# Changes to an antibody Fv against a RelE/ParE family toxin

The target is a type II toxin-antitoxin system RelE/ParE family toxin from Leptolyngbyaceae.

Target sequence (residues cited without a chain label): MARRYVITTPANQDLEEILRGIADRSSFDNADRFLKQFNDKLKNIVAFPNLGKSQREWGENYRSLILNNYLIVYRVTDELVEVLRVVSGYRDLDTLFEDN

Starting heavy (HC) and light (LC) chains, each numbered sequentially: VH: DVQLQESGPSLVKPSQTLSLTCSVTGDSVTGGGWSWIRKFPGNRLEYMGYVISRRVTFYNPSLKSRISITRDTSKNQYYLDLNSVTTEDTATYYCANLSLDYWGQGTLVTVSA VL: DIVLTQSPATLSVTPGNSVSLSCRASQSVFTSLHWYQQKSHESPRLLIKYADELESGIPSRFSGSGSGTDFTLSINSVETEDFGMYFCQQDASTLFTFGGGTKLEIK

The two are predicted to dock like this:
């Protein structure tokens, strides 16, 4: 497989927050299951980057894909998939990337 | 305890717009993503699309410019609008959350002259 | 679109016997495959998520297996309450799709 991936610092922080929340509200086992689901979804994204919805309003080559009630936001170039954020619908997604 | 309930007309004439409401209780409509699904006669299920926010939506390409999914945060509701319906749009329509683990009871909509 | 093909279309079984239902995807969905039950006049109910994770409140006689393109829902010792329609669903792509369903009926 030629395409690489990276999980950005903001995306890693998003994941840690989600996993901590699941562990606190439910169980460590359910947090582990979520991490497995995320890793499996990431393998799918690397294999088939265009399965996600194009998100041109957020940036060139930005895409998103659903995992449970979360949105994985990523960017695709010829050699790289970058996971930019992992966010729930509880965030204001209309302004997610609108930093001025 | 999220609960979803569809409401709207049970009969729509061809070429009209089918408009349905989903009322959400037990959670805020701003707190998640929300879907519409339909089941045709013969038990074929079709995912229609979702809304997460005003700008973050998805529509099944087969429905293209006919479909719009919106929400009203003050009423804690979200909506389906399907334009230019034909008899082939006769189906049971369901609202559901994004992960499809909470579903409404469904509402049968018949498109007939 | 990712096409999900379920087989058989109808499965007749005597209560107490075990059955397996098949779902085949037109391309790999990895583990992003879920199973639903729908009884007459009810909405779909989630049974199995992510191929093999039993949903809370679902009896342990239900189990799921598979990854990639070939998936199986198994019901060990079918009970009378299990008769109805079963659908697989994938969320590996932005457009979610469903299988055509398997009707489980009493023999």
């Amino acid at each position: 497989m030629a395409r690489r991936y990276v999980i950005t610092t903001p995306a890693n922080q998003d994941l840690e927050e989600i996993l901590r929340g699941i562990a606190d509200r439910s169980s460590f086992d359910n947090a582990d299951r979520f991490l497995k689901q995320f890793n499996d979804k990431l393998k799918n994204i690397v294999a088939f980057p265009n399965l996600g919805k194009s998100q041109r309003e957020w940036g060139e080559n930005y895409r998103s894909l659903i995992l449970n009630n979360y949105l994985i936001v990523y960017r695709v170039t010829d050699e790289l998939v970058e996971v930019l954020r992992v966010v729930s619908g509880y965030r204001d997604l209309d302004t997610l990337f609108e930093d001025n | 305890d999220v609960q979803l309930q569809e409401s709207g007309p049970s009969l729509v004439k061809p070429s009209q717009t089918l408009s349905l409401t989903c009322s959400v209780t037990g959670d805020s409509v701003t707190g998640g993503g929300w879907s519409w699904i339909r089941k045709f006669p013969g038990n074929r299920l079709e995912y229609m699309g979702y809304v997460i926010s005003r700008r973050v939506t998805f529509y099944n390409p087969s429905l293209k410019s006919r479909i719009s999914i919106t929400r009203d945060t003050s009423k804690n509701q979200y909506y389906l609008d399907l334009n230019s319906v034909t008899t082939e749009d006769t189906a049971t329509y369901y609202c559901a959350n994004l992960s499809l683990d909470y579903w409404g009871q469904g509402t049968l909509v018949t498109v007939s002259a | 679109d990712i096409v999900l093909t379920q087989s058989p279309a109808t499965l007749s079984v005597t209560p107490g016997n075990s059955v397996s239902l098949s779902c085949r995807a037109s391309q790999s969905v990895f583990t992003s495959l879920h199973w639903y039950q729908q009884k007459s006049h009810e909405s779909p109910r989630l049974l199995i998520k992510y191929a093999d994770e039993l949903e809370s409140g679902i009896p342990s006689r239900f189990s799921g297996s598979g990854s990639g393109t070939d998936f199986t829902l198994s019901i060990n010792s079918v009970e009378t309450e299990d008769f109805g329609m079963y659908f697989c669903q994938q969320d590996a792509s932005t457009l979610f799709t469903f299988g055509g369903g398997t009707k489980l009926e009493i023999k």

All structures and all gains or losses in binding are computed predictions, unconfirmed by measurement.

## HC R to K at position 55; LC T to V at 31 and A to V at 92

This candidate ranks far below the starting design, which remains the incumbent. HC R55 pairs with E98, LC T31 hydrogen-bonds to D40, and the LC A92 backbone bonds to N44. Valine cannot replace threonine's hydroxyl, but the new complex is too uncertain to establish a cause.

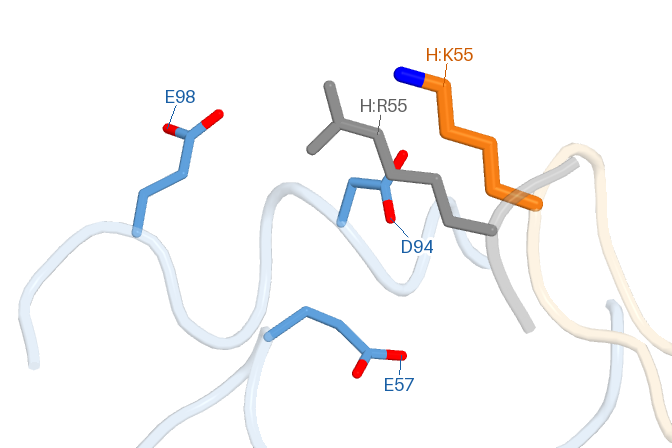
HC R to K at position 55 near E57, D94 and E98, with the old side chain gray, the new orange and target residues blue. Only one of the repeated predictions is pictured each time, with dashes for its possible hydrogen bonds; the discussion ignores those that don't recur across predictions.

## HC T to N at position 30 and S to N at 53; LC T to E at 31

Predicted binding is far worse. In the incumbent, HC T30 grazes G89 and Y90, while HC S53 hydrogen-bonds to D94. No reliable structure emerges, though LC E31 might repel the acidic D40.

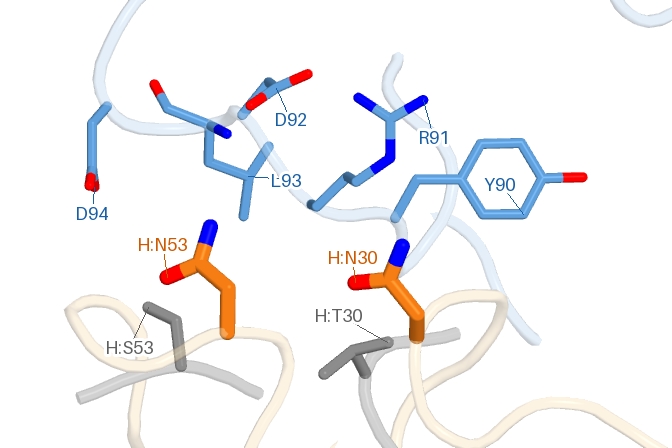
HC T to N at position 30 and S to N at 53, with Y90 through D94.

## HC G to I at position 31; LC T to N at 31 and A to E at 92

The candidate ranks far lower, and its placement is uncertain. HC G31 has only a glancing contact with Y90 to lose. All three candidates so far replace LC T31, suggesting that its small hydroxyl group suits D40, although none tests this alone.

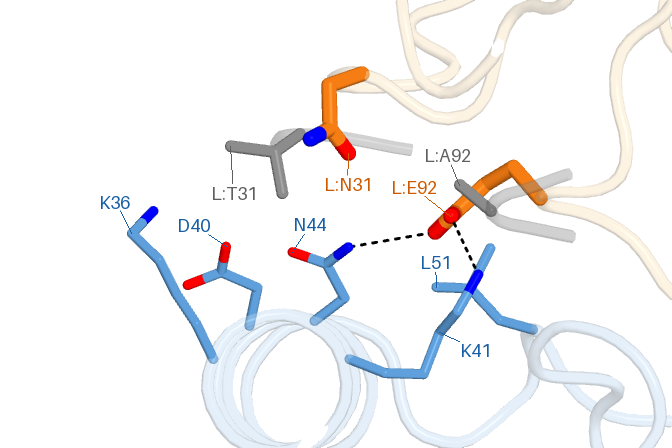
LC T to N at position 31 and A to E at 92, with D40, K41 and N44.

## LC V to I at position 29

This change ranks better and is carried forward. Neither residue touches the target consistently, so the contacts do not explain the gain. The extra carbon may help support the loop from within.

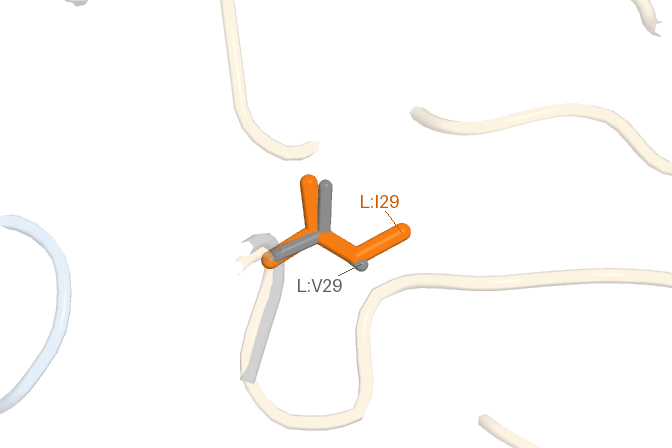
LC V to I at position 29, with no target residue close enough to draw.

## HC G to T at position 33 and F to W at 58; LC E to Y at 53

The trio is predicted to bind far worse. HC G33 brushes N69, HC F58 rests against K53, and LC E53 meets R33 while hydrogen-bonding to Q37. Removing a negative charge beside R33 may be costly, but the new contacts cannot be trusted.

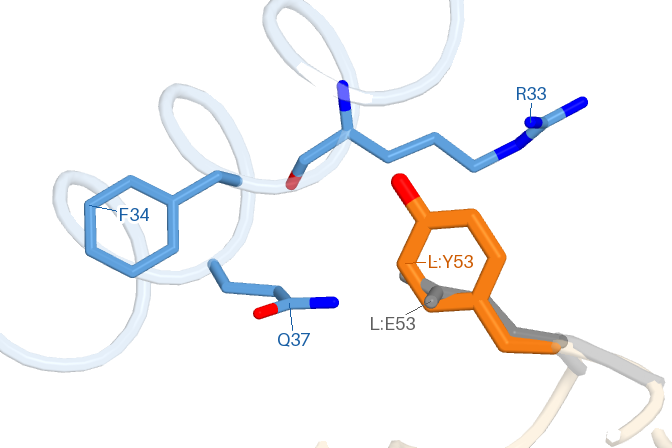
LC E to Y at position 53, overlaid on the incumbent's pose near R33, F34 and Q37.

## HC G to V at position 31 and S to R at 99; LC F to Y at 30

These changes rank far lower. HC G31 skims G89 and Y90, HC S99 lies against N68, and LC F30 covers K43 and N44. Every replacement is larger, so crowding is plausible, though there is no dependable model to check.

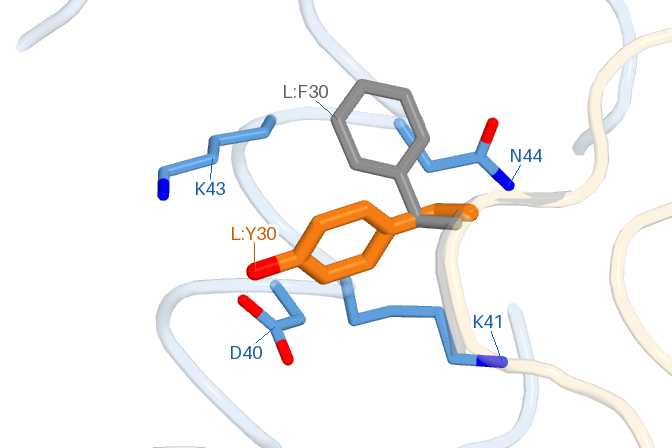
LC F to Y at position 30, overlaid on the incumbent's pose near D40, K43 and N44.

## HC R to L at position 55; LC S to T at 28 and T to I at 94

This candidate ranks far worse. HC L55 loses the salt bridge to E98 and the hydrogen bonds to D94. LC I94 keeps its backbone bond to L51 and packs against G52, K53 and L65, but lacks the hydroxyl that bonded to the L51 and K53 backbones. LC T28 still meets F48. Nonpolar packing apparently cannot repay the lost polar interactions.

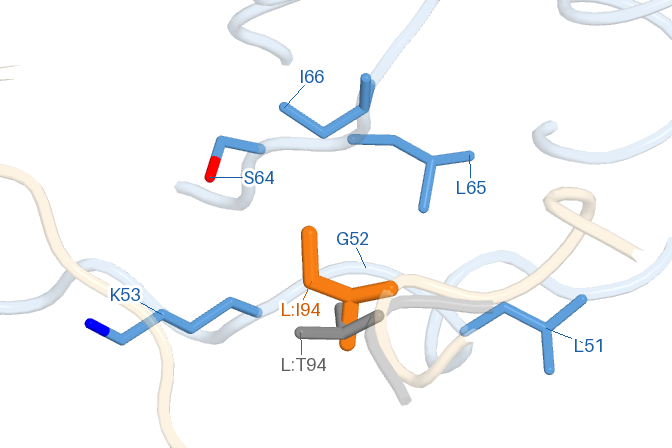
LC T to I at position 94, with L51, G52, K53 and L65.

## HC Y to D at position 50 and R to K at 54; LC Q to G at 27

Binding is predicted to be far worse. HC R54 and LC Q27 are peripheral, whereas HC Y50 packs against I66. Putting a charge beside this hydrophobic strand residue is a likely penalty, although the resulting geometry is unresolved.

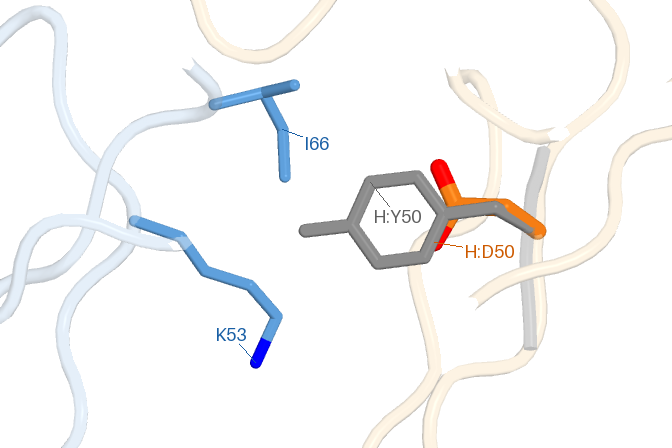
HC Y to D at position 50, overlaid on the incumbent's pose near K53 and I66.

## HC G to R at position 31, G to F at 32 and L to I at 98

The candidate ranks higher and becomes the incumbent. Both glycines only grazed G89 and Y90. Now HC R31 hydrogen-bonds to Y90 and, backbone to backbone, to G89, while HC F32 packs against I66, N69, Y70, L71 and S88. HC I98 keeps the I66 contact and adds N69. Filling unused space probably helps, but the changes share the credit.

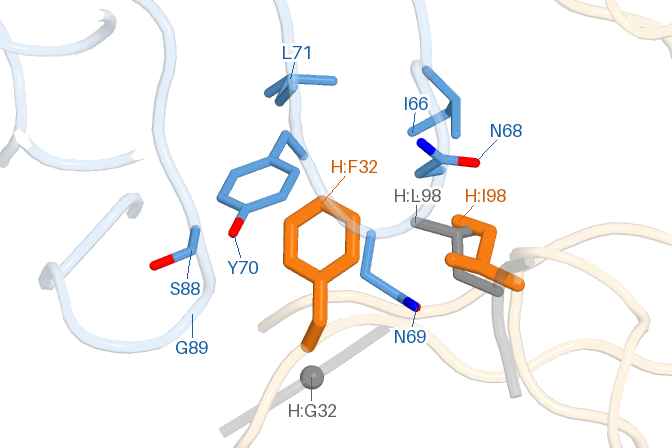
HC G to F at position 32 and L to I at 98, with I66, N69, Y70, L71 and S88.

## HC F to A at position 58; LC F to Y at 30 and F to Y at 96

This combination ranks worse. HC A58 still touches K53, but LC Y30 loses A47 and LC Y96 scarcely reaches I66. Nearby, HC I98 and HC S99 lose contacts with N69, and the serine trades packing against N68 for a hydrogen bond. Looser coverage around I66 may contribute.

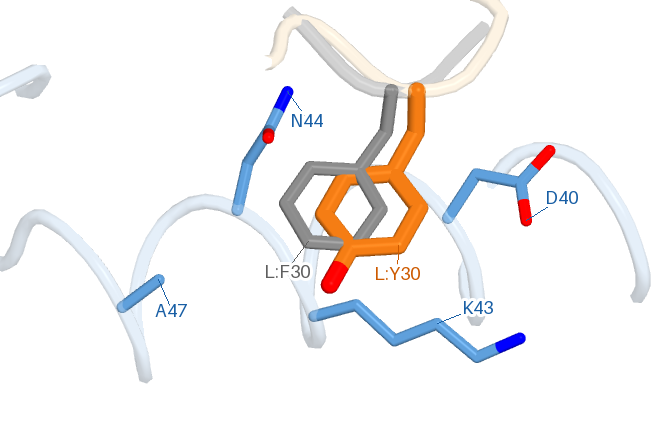
LC F to Y at position 30, with D40, K43, N44 and A47.

## HC F to N at position 32

The candidate is predicted to bind worse. The ring's broad packing gives way to a hydrogen bond with N69, while HC S99 loses its own bond to that residue. New contacts elsewhere, with Y90 and N44, do not compensate. This single change suggests that the site prefers hydrophobic bulk to a small amide.

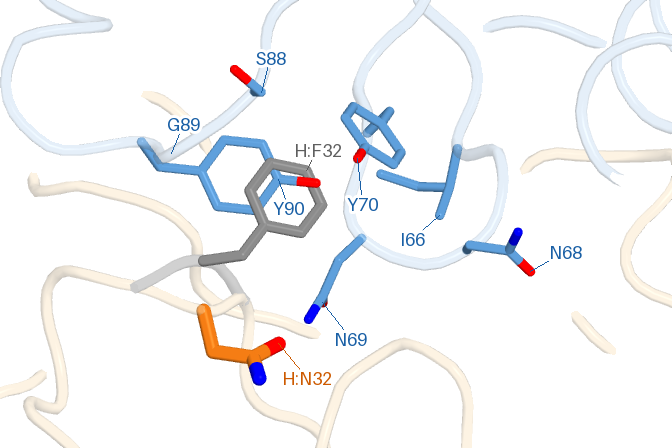
HC F to N at position 32, with I66, N69, Y70 and S88.

## HC I to L at position 52; LC F to V at 30 and S to A at 93

This set ranks better, and all three changes enter the incumbent. HC I52 packed only against L93; leucine, branching farther from the backbone, also reaches I66, L71 and Y90. LC V30 keeps N44 and exchanges K43 and A47 for D40. LC A93 loosens its contact with L51, and HC V56 loses W58. The wider hydrophobic fit may outweigh these losses.

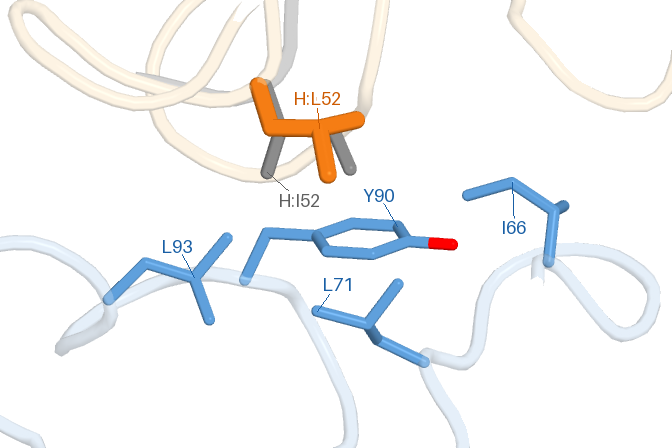
HC I to L at position 52, with I66, L71, Y90 and L93.

## HC R to K at position 31; LC S to Q at 28 and T to I at 31

The candidate ranks far lower. HC R31 now only skims G89 and Y90, and lysine merely brushes N69. LC Q28 gains packing against F48, but LC I31 touches D40 without hydrogen-bonding to it. Bonds from LC Y50 and HC R55 to the target backbone also disappear. The result again hints that D40 favors threonine as its partner.

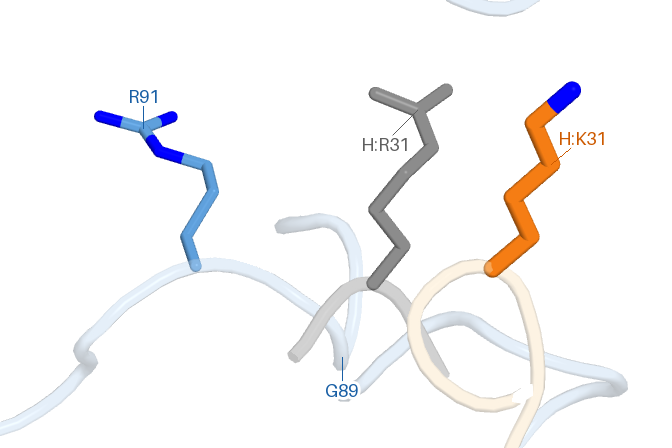
HC R to K at position 31, with G89 and R91.

## HC T to I at position 30 and R to L at 31; LC V to L at 30

Predicted binding is worse. HC I30 turns a light touch on Y90 into packing, LC L30 adds K43, and HC F32 picks up L71 and L93, while HC L31 has no stable partner. These mostly added contacts do not explain the decline.

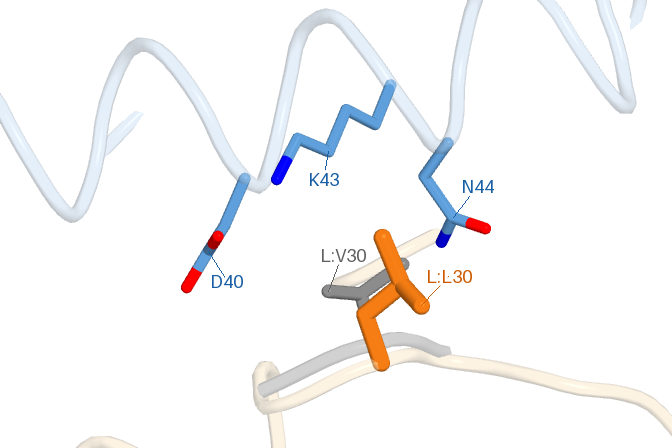
LC V to L at position 30, with D40, K43 and N44.

## HC R to S at position 31, L to I at 52 and S to A at 99

The candidate ranks about level with the incumbent, which stays. HC S31 makes a backbone bond to G89, and HC F32 gains L71. Meanwhile HC I52 retreats to L93 alone, HC A99 loses the hydrogen bond to N69, and HC R55 loses one to D94. Gains and losses may cancel.

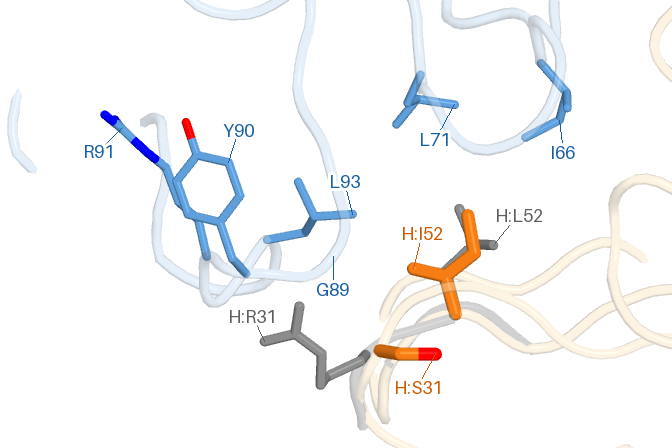
HC R to S at position 31 and L to I at 52, with I66, L71, G89, Y90 and L93.

## The final design and what the target favors

The best design ranks far above the start. It carries R31, F32, L52 and I98 on HC, and I29, V30 and A93 on LC.

Final sequence: VH: DVQLQESGPSLVKPSQTLSLTCSVTGDSVTRFGWSWIRKFPGNRLEYMGYVLSRRVTFYNPSLKSRISITRDTSKNQYYLDLNSVTTEDTATYYCANISLDYWGQGTLVTVSA VL: DIVLTQSPATLSVTPGNSVSLSCRASQSIVTSLHWYQQKSHESPRLLIKYADELESGIPSRFSGSGSGTDFTLSINSVETEDFGMYFCQQDAATLFTFGGGTKLEIK

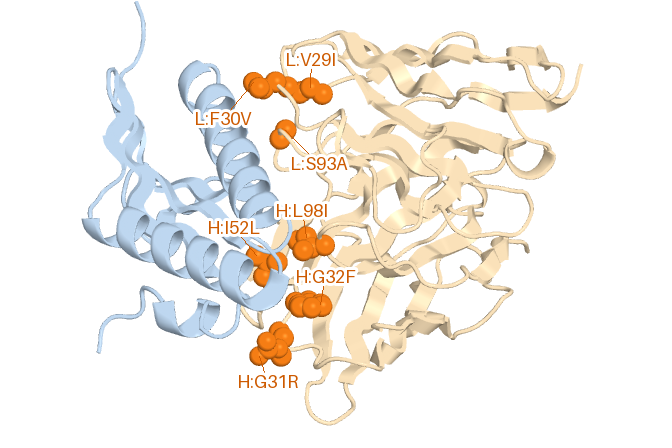
The final complex, with the target pale blue, the binder pale orange and changed side chains as orange spheres.

The predictions favor hydrophobic coverage of I66 by aromatic HC Y50 and LC F96 and aliphatic HC L52 and HC I98. Single changes support isoleucine over valine at LC 29 and phenylalanine over asparagine at HC 32, although neither position is among the final model's main contacts.

Around this center, they favor matched polar groups. HC S53 and HC R55 engage the acidic D94 and E98 region, and the LC T94 hydroxyl bonds to the backbone of L51 and K53. Along the target helix, LC E53 meets R33 and Q37, LC T31 bonds to D40, and LC S32 and LC D91 hold K41.

The changes to avoid appear to be replacing LC T31, making HC R55 or LC T94 nonpolar, and adding polarity beside I66, though these lessons rest largely on combined changes. Added packing goes with better predicted binding only in candidates that keep these polar partners, and even then it is no guarantee.